The target is 5-hydroxyisourate hydrolase from Actinomycetes, possibly a single domain of it.

Target sequence: MPHLTTHVLDAGSGRPAAGVGVTLRTAAGEVLATGETDADGRTGLGPDVLPRGDLELRFDTGAYHRASGTPTFHPYVVVAFSVTGTGHLHVPLLLSPFAYSTYRGS

Starting nanobody, numbered sequentially along the chain: QVKLEESGGGSVQTGGSLRLTCAASGRTSSILFYGWFRQAPGKEREFVSGIYVANGVTGYADSVKGRFTISRDNAKNTVDLQMNSLKPEDTAIYYCAAVIPELRGGRSDLKMYWGQGTQVTVSS

Predicted complex (target, then binder):
């Protein structure tokens, strides 16, 4: 199973955000994995064991909103996080056209 | 869990005002976002207004901007929608919604909870 998971909820529509492109990278820019959220707004990424250090998860939220004709302030979202152990990480995104939030999931 | 209860709906004439209140109970300290949505007869549910709990940032649908104001009272766990200059097009069932992180399959996913809705009718 992928070590990293995410869940994207579209607060503006009240529905999961399906079809959001997601890219996992190292801080140096090396792409570790790519994916796309499913019908429930979920995807899992990356190798079974993530490298230690700082990683970035990029959400292609601009393309998502553009597909529905929704103007947005956010052309994309990047969430940086630190990998310090070997446990599973969950990095969810609460998305709207005017703001977003994230938190360390379990 | 979170429970949401709307109040303040009713009938008014064009140009009138109403104030809707959403009272939240349960795991209210975990709520990240409150929203107001509406559904008119024969139409899909649409976003009206929302507020992010952490920083108080608000957003509005273009159709209500300047007429509706969302506000939150953290001590009471309530979110209000002040609706001014009401039009017949504002007639709908209004729903309160809240987003909370919740465990699902061992993961802390985002879950949206909905109220039962309150009717707003604006007559000409």
């Amino acid at each position: 199973m992928p070590h990293l998971t995410t869940h994207v909820l579209d607060a503006g529509s009240g529905r999961p955000a399906a079809g959001v492109g997601v890219t996992l990278r190292t801080a140096a820019g090396e792409v570790l994995a790519t994916g796309e959220t499913d019908a429930d707004g979920r995807t899992g990424l990356g190798p079974d064991v993530l490298p230690r250090g700082d990683l970035e998860l990029r959400f292609d939220t601009g393309a998502y909103h553009r597909a529905s004709g929704t103007p947005t302030f956010h052309p994309y979202v990047v969430v940086a996080f630190s990998v310090t152990g070997t446990g599973h990480l969950h990095v969810p995104l609460l998305l709207s056209p005017f703001a977003y939030s994230t938190y360390r999931g379990s | 869990q979170v429970k949401l209860e709307e109040s303040g709906g009713g009938s008014v004439q064009t140009g009138g005002s109403l104030r809707l209140t959403c009272a939240a109970s349960g795991r209210t300290s975990s709520i990240l976002f409150y929203g107001w949505f509406r559904q008119a007869p024969g139409k899909e549910r649409e976003f009206v207004s929302g507020i992010y709990v952490a920083n108080g940032v608000t957003g509005y649908a273009d159709s209500v901007k300047g007429r509706f104001t969302i506000s939150r009272d953290n001590a009471k766990n309530t979110v209000d929608l002040q609706m001014n200059s009401l039009k017949p097009e504002d007639t709908a069932i209004y729903y309160c919604a809240a987003v909370i992180p919740e465990l699902r399959g061992g993961r802390s996913d985002l879950k949206m909870y909905w109220g039962q809705g309150t009717q707003v009718t604006v007559s000409s």

All structures and binding effects described here are computed, and none has been measured.

## Step 1: G59I and L110M

Together, G59I in CDR2 and L110M in CDR3 leave the ranking essentially unchanged, so the starting design remains the incumbent. Met110 keeps much of leucine's packing, including the target's Leu9, Leu94 and Tyr103. Ile59 only grazes the target, and binder residues Phe47, Tyr52 and Val57 lose contact with the target's Phe98. Gains and losses may cancel.

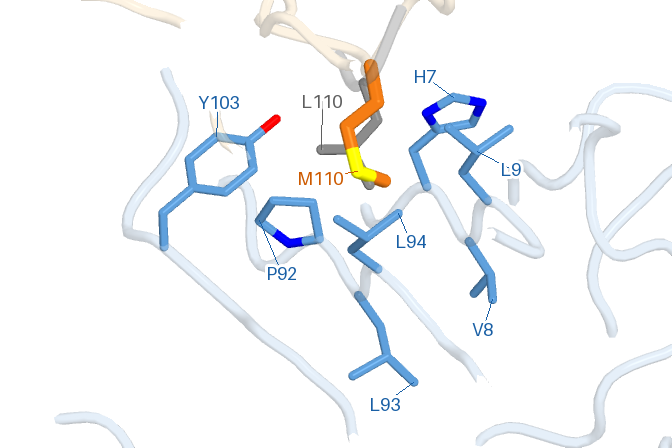
L110M near the target's Leu9, Leu94 and Tyr103, with the old side chain gray, the new one orange and target residues blue. Dashes in these pictures mark polar contacts in a single prediction; the text follows the consensus of the predictions, so the two can differ.

## Step 2: L32T

The CDR1 mutation L32T ranks lower and is dropped. Leu32 rests against the target's Tyr103, a ring that the shorter, more polar threonine probably covers less well. The mutant's placement is too uncertain to check this.

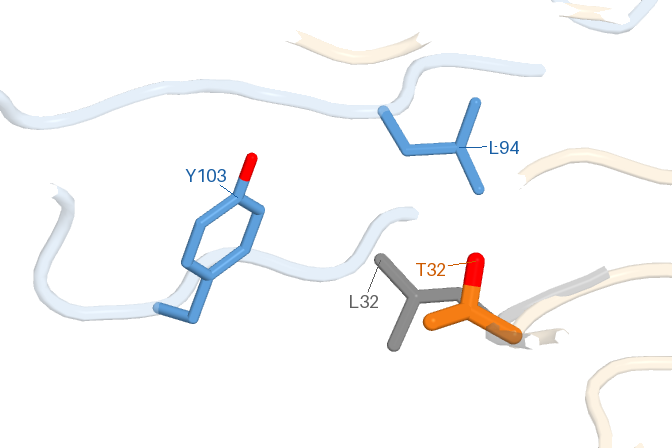
L32T beside the target's Leu94 and Tyr103.

## Step 3: Y52F

Predicted binding is stronger with Y52F in CDR2, which becomes the incumbent. Phe52 preserves tyrosine's packing on the target's Leu94, Ser96 and Phe98 through Ser101, but gives up hydrogen bonds to Ser96 and the Ala99 backbone. Burying a hydroxyl means stripping away its water, and these bonds may not have repaid that cost.

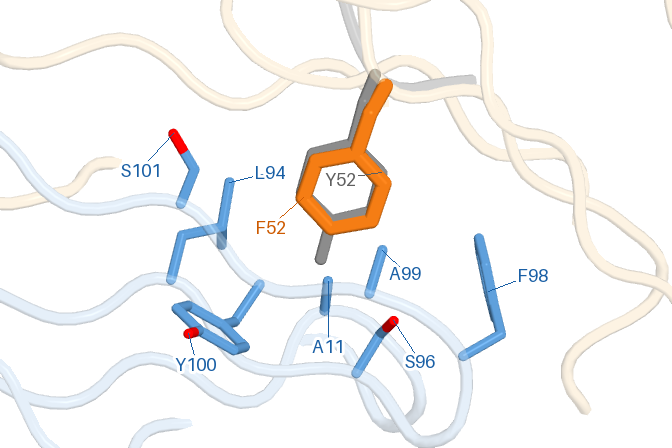
Y52F among the target's Leu94, Ser96 and Phe98 through Ser101.

## Step 4: V99M

V99M in CDR3 is predicted to destabilize the complex severely and is discarded. Val99 sits against the target's Leu9 and Leu94. Methionine is also hydrophobic but may be too long for the space, though no reliable bound structure emerges to show a clash.

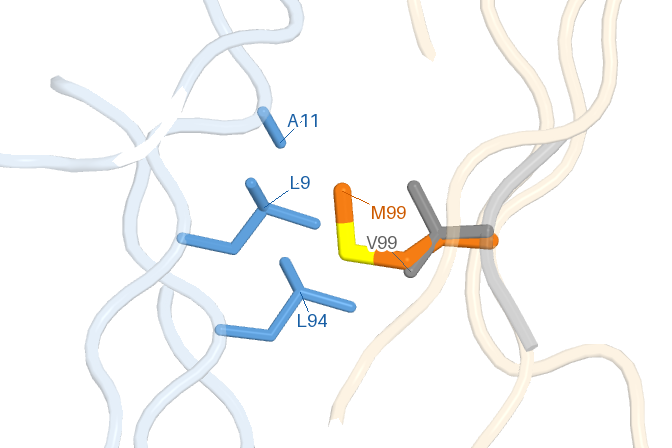
V99M near the target's Leu9, Ala11 and Leu94.

## Step 5: L32Y and D109N

The pair L32Y and D109N ranks far lower, and the incumbent stays. Leu32 now touches the target's Leu94 as well as Tyr103, while Asp109 in CDR3 forms a salt bridge with the target's Arg42 and a hydrogen bond with His90. Neutral asparagine cannot keep the salt bridge, and tyrosine may crowd its neighbors. The mutant's placement is uncertain, and either mutation could be responsible.

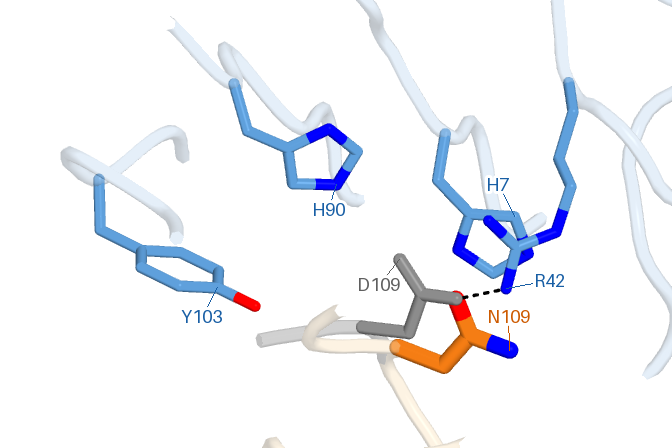
D109N near the target's His7, Arg42 and His90.

## Step 6: L110A

With L110A, predicted binding is weaker, so leucine stays. Leu110 packs against the target's Leu9, Pro92, Leu93, Leu94 and Tyr103. Alanine retains only the Leu9 packing, and its backbone hydrogen bond switches from His7 to Tyr103. Lost packing is a tempting explanation, but a single substitution cannot establish it.

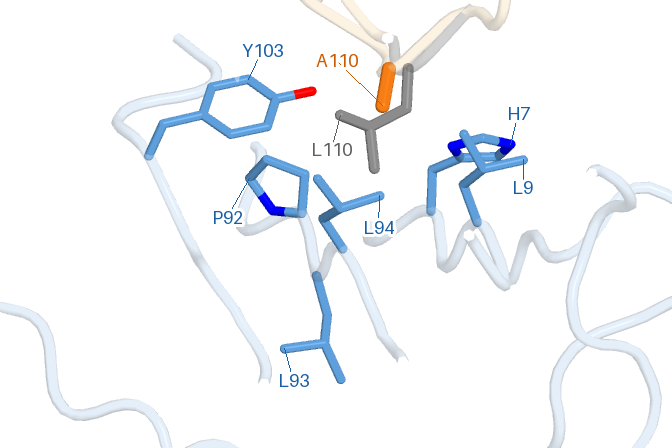
L110A beside the target's His7, Leu9, Leu94 and Tyr103.

## Step 7: L110G

L110G ranks about level with the incumbent and does not replace it. Glycine loses all of leucine's packing and, like alanine, makes a backbone hydrogen bond to the target's Tyr103. Since it fares better than alanine, side-chain size alone cannot explain this position. Glycine's flexible backbone may compensate.

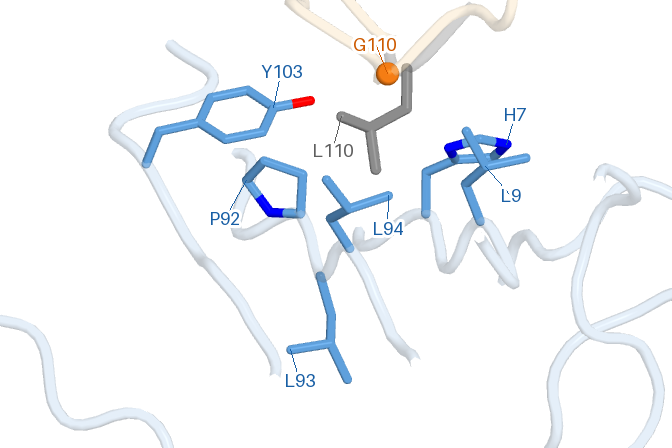
L110G near the target's His7, Leu9 and Tyr103.

## Step 8: F33L

F33L in CDR1 ranks lower and is set aside. Phe33 spans the target's Ala11 and Leu94, whereas leucine reaches only Leu94. The binder's Phe37, Phe52 and Leu110 also lose some packing, despite new contacts elsewhere. The broad ring may help seat the surrounding interface.

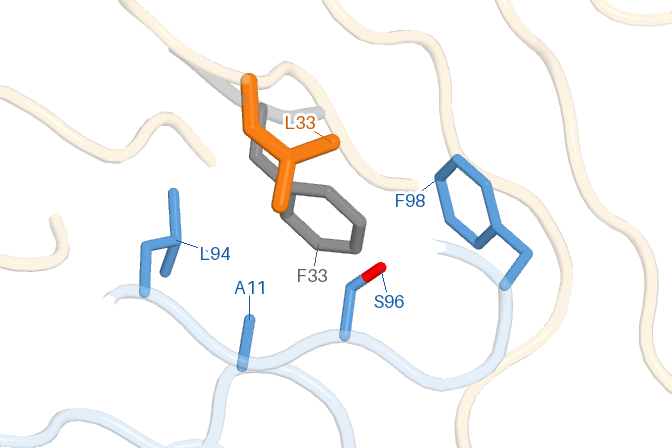
F33L near the target's Ala11, Leu94, Ser96 and Phe98.

## Step 9: R107E

R107E in CDR3 is predicted to stabilize the complex and is carried forward. Arg107 packs on the target's His88 and His90. Glutamate keeps that packing and adds hydrogen bonds to Thr5 and His88. These bonds may contribute, as may a negative charge in the vicinity of the target's Arg42.

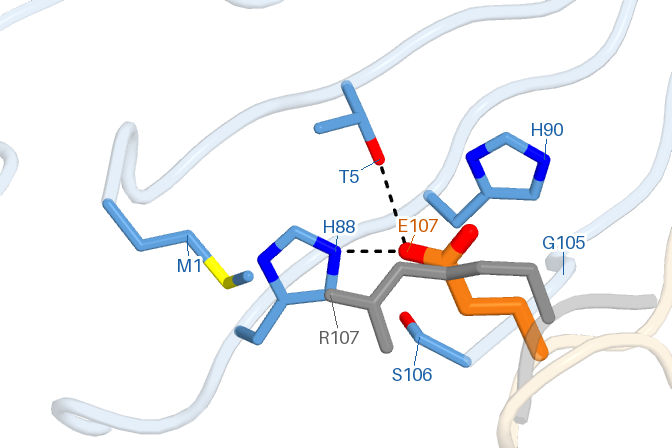
R107E beside the target's Thr5, His88 and His90.

## Step 10: L110V

Predicted binding is far weaker with L110V, which is rejected. Valine still touches the target's Leu9 and Tyr103 but loses Pro92, Leu93 and Leu94, and the binder's Asp109 loses a hydrogen bond to His7. Glycine was tolerated with even less packing, so valine's branching next to the backbone may suit this loop poorly.

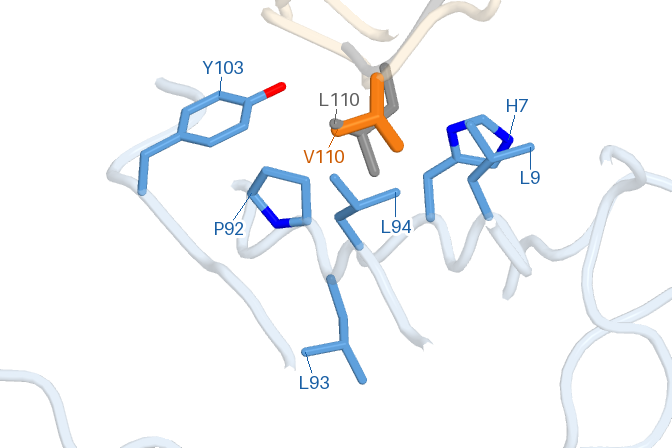
L110V near the target's Leu9, Pro92, Leu94 and Tyr103.

## Step 11: F52S and E107N

Combining F52S with E107N lowers the ranking, and neither is kept. Serine merely brushes the target's Phe98 and Ala99, where phenylalanine covered a broad patch. Asn107 keeps the hydrogen bond to the target's His88 but loses the one to Thr5. Both losses could matter, and this step cannot separate them.

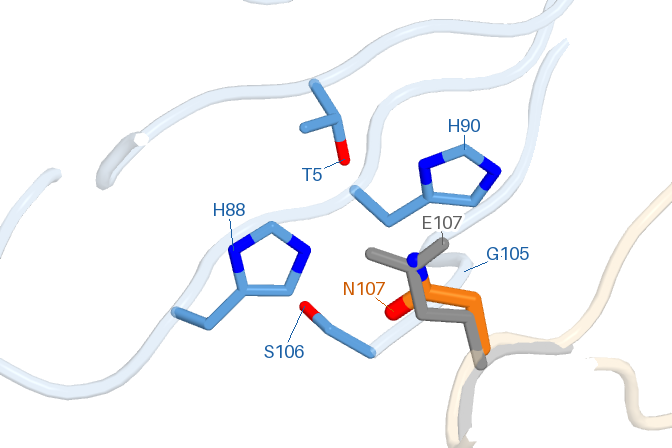
E107N beside the target's Thr5, His88 and His90.

## Step 12: S108L

S108L in CDR3 makes no appreciable difference to predicted binding, so serine stays. Both residues pack on the target's Gly105 and use their backbone to hydrogen-bond with Tyr103 and Gly105. Bonds made by the main chain can survive a change of side chain, which probably explains the tolerance.

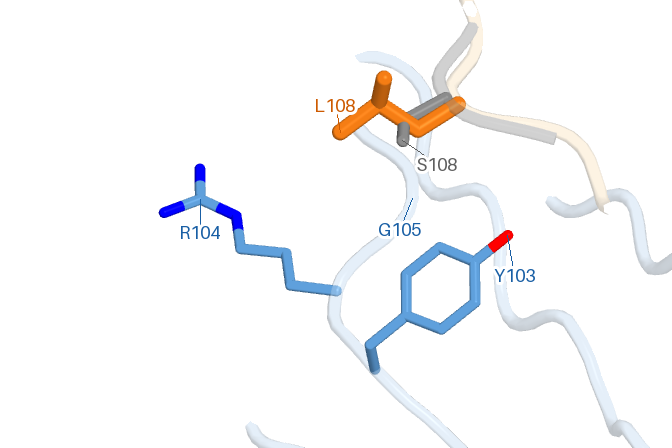
S108L next to the target's Tyr103, Arg104 and Gly105.

## Step 13: Y34M and L110P

The design carrying Y34M and L110P ranks higher and becomes the incumbent. Position 34, in CDR1, has no persistent target contact before or after. Pro110 keeps the target's Leu9 and Leu94, adds His7, and gives up Pro92, Leu93 and Tyr103, while the binder's Glu107 gains a salt bridge to Arg42. Proline may hold the loop in a favorable shape, but Met34 could act indirectly, so the credit belongs to the pair.

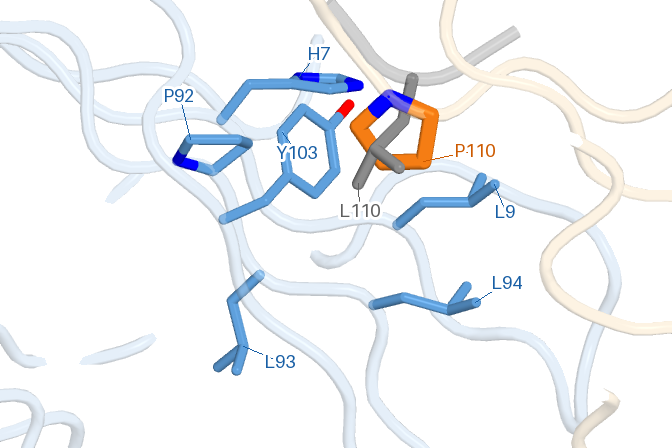
L110P near the target's His7, Leu9 and Leu94.

## Step 14: L32G and G50T

L32G with G50T is predicted to destabilize the complex greatly, and both are dropped. Glycine removes the side chain that meets the target's Leu94 and Tyr103. Threonine adds bulk in CDR2, where Gly50 lies just within reach of the target's Phe98. Without a dependable bound structure, both explanations remain conjecture.

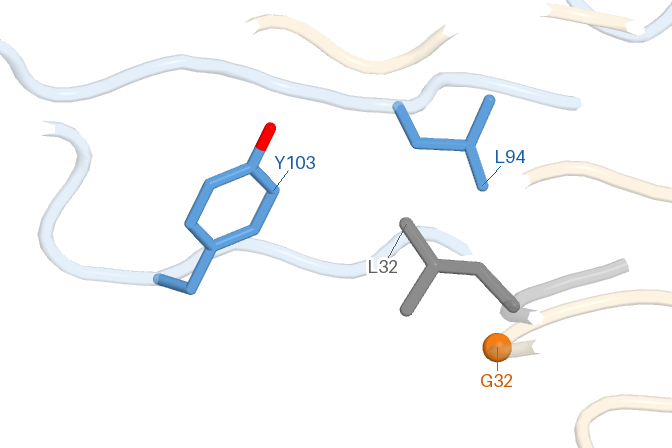
L32G beside the target's Leu94 and Tyr103.

## Step 15: L32V

L32V gives weaker predicted binding, and the incumbent holds. Valine loses the target's Tyr103 and only skims Leu94. Taken with the threonine result, this suggests that position 32 needs leucine's reach as well as a nonpolar surface.

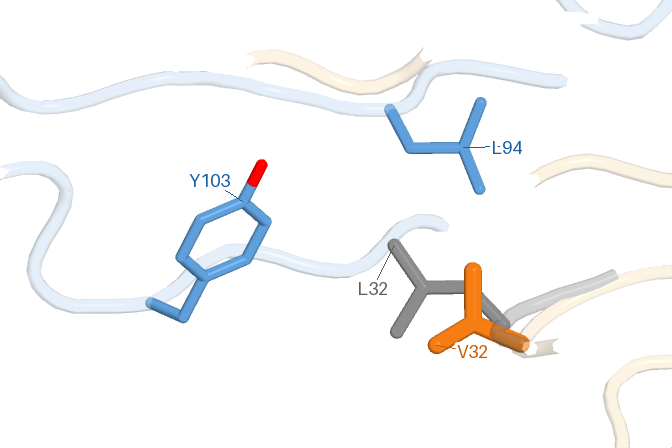
L32V near the target's Leu94 and Tyr103.

## Step 16: E107R

Restoring arginine with E107R leaves the ranking about the same, so glutamate stays. Arg107 gives up the hydrogen bonds and salt bridge and brings positive charge near the target's Arg42, but packs on Met1, Thr5, His88 and His90. That packing may compensate. Glutamate's advantage in step 9 thus seems to depend on the rest of the binder.

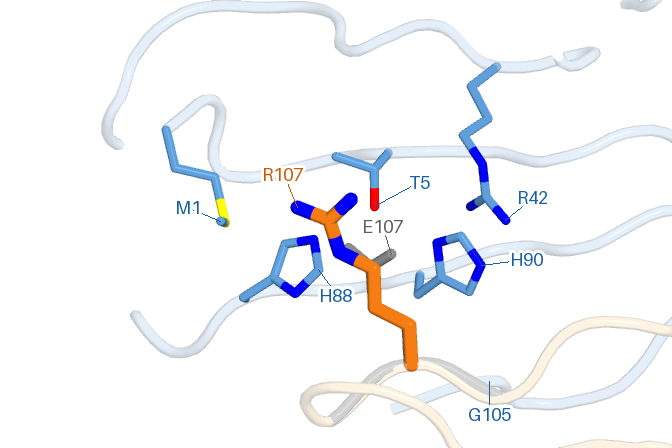
E107R among the target's Met1, Thr5, Arg42, His88 and His90.

## What the target wants

The best design carries Y34M, Y52F, R107E and L110P. It ranks far higher than the start, and its interface is predicted with confidence.

Final sequence: QVKLEESGGGSVQTGGSLRLTCAASGRTSSILFMGWFRQAPGKEREFVSGIFVANGVTGYADSVKGRFTISRDNAKNTVDLQMNSLKPEDTAIYYCAAVIPELRGGESDPKMYWGQGTQVTVSS

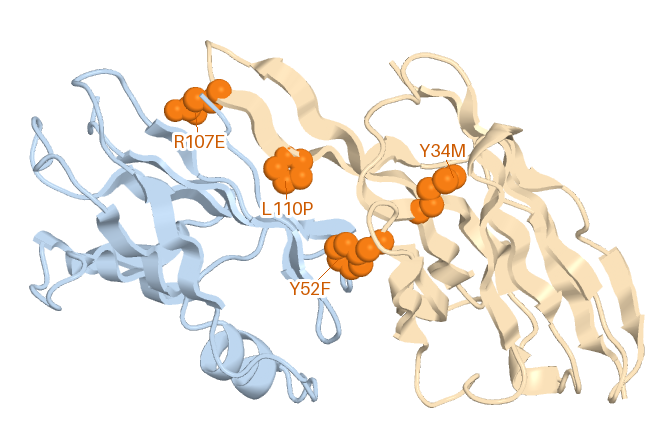
The final complex, with the target pale blue, the binder pale orange and the side chains that differ from the start as orange spheres.

The predictions favor well-fitted hydrophobic side chains around the target's Leu9, Ala11, Leu94, Phe98 and Tyr103. On the binder, that means leucine at 32, phenylalanine at 33, compact valine at 99, and phenylalanine over tyrosine at 52. Framework residues Phe37 and Phe47 extend this surface but were never varied.

At the polar patch formed by the target's Thr5, Arg42, His88 and His90, the best design places Glu107 and Asp109. Arginine can also serve at 107, and Asp109 was never changed alone. Binder position 108 works mainly through its backbone and accepts serine or leucine. At 110, shape seems to matter more than bulk: proline is favored in combination with Met34, while leucine and glycine are workable.

The predictions argue against shortening the binder's Leu32, replacing Phe33 with leucine, lengthening Val99 to methionine, and placing alanine or especially valine at 110.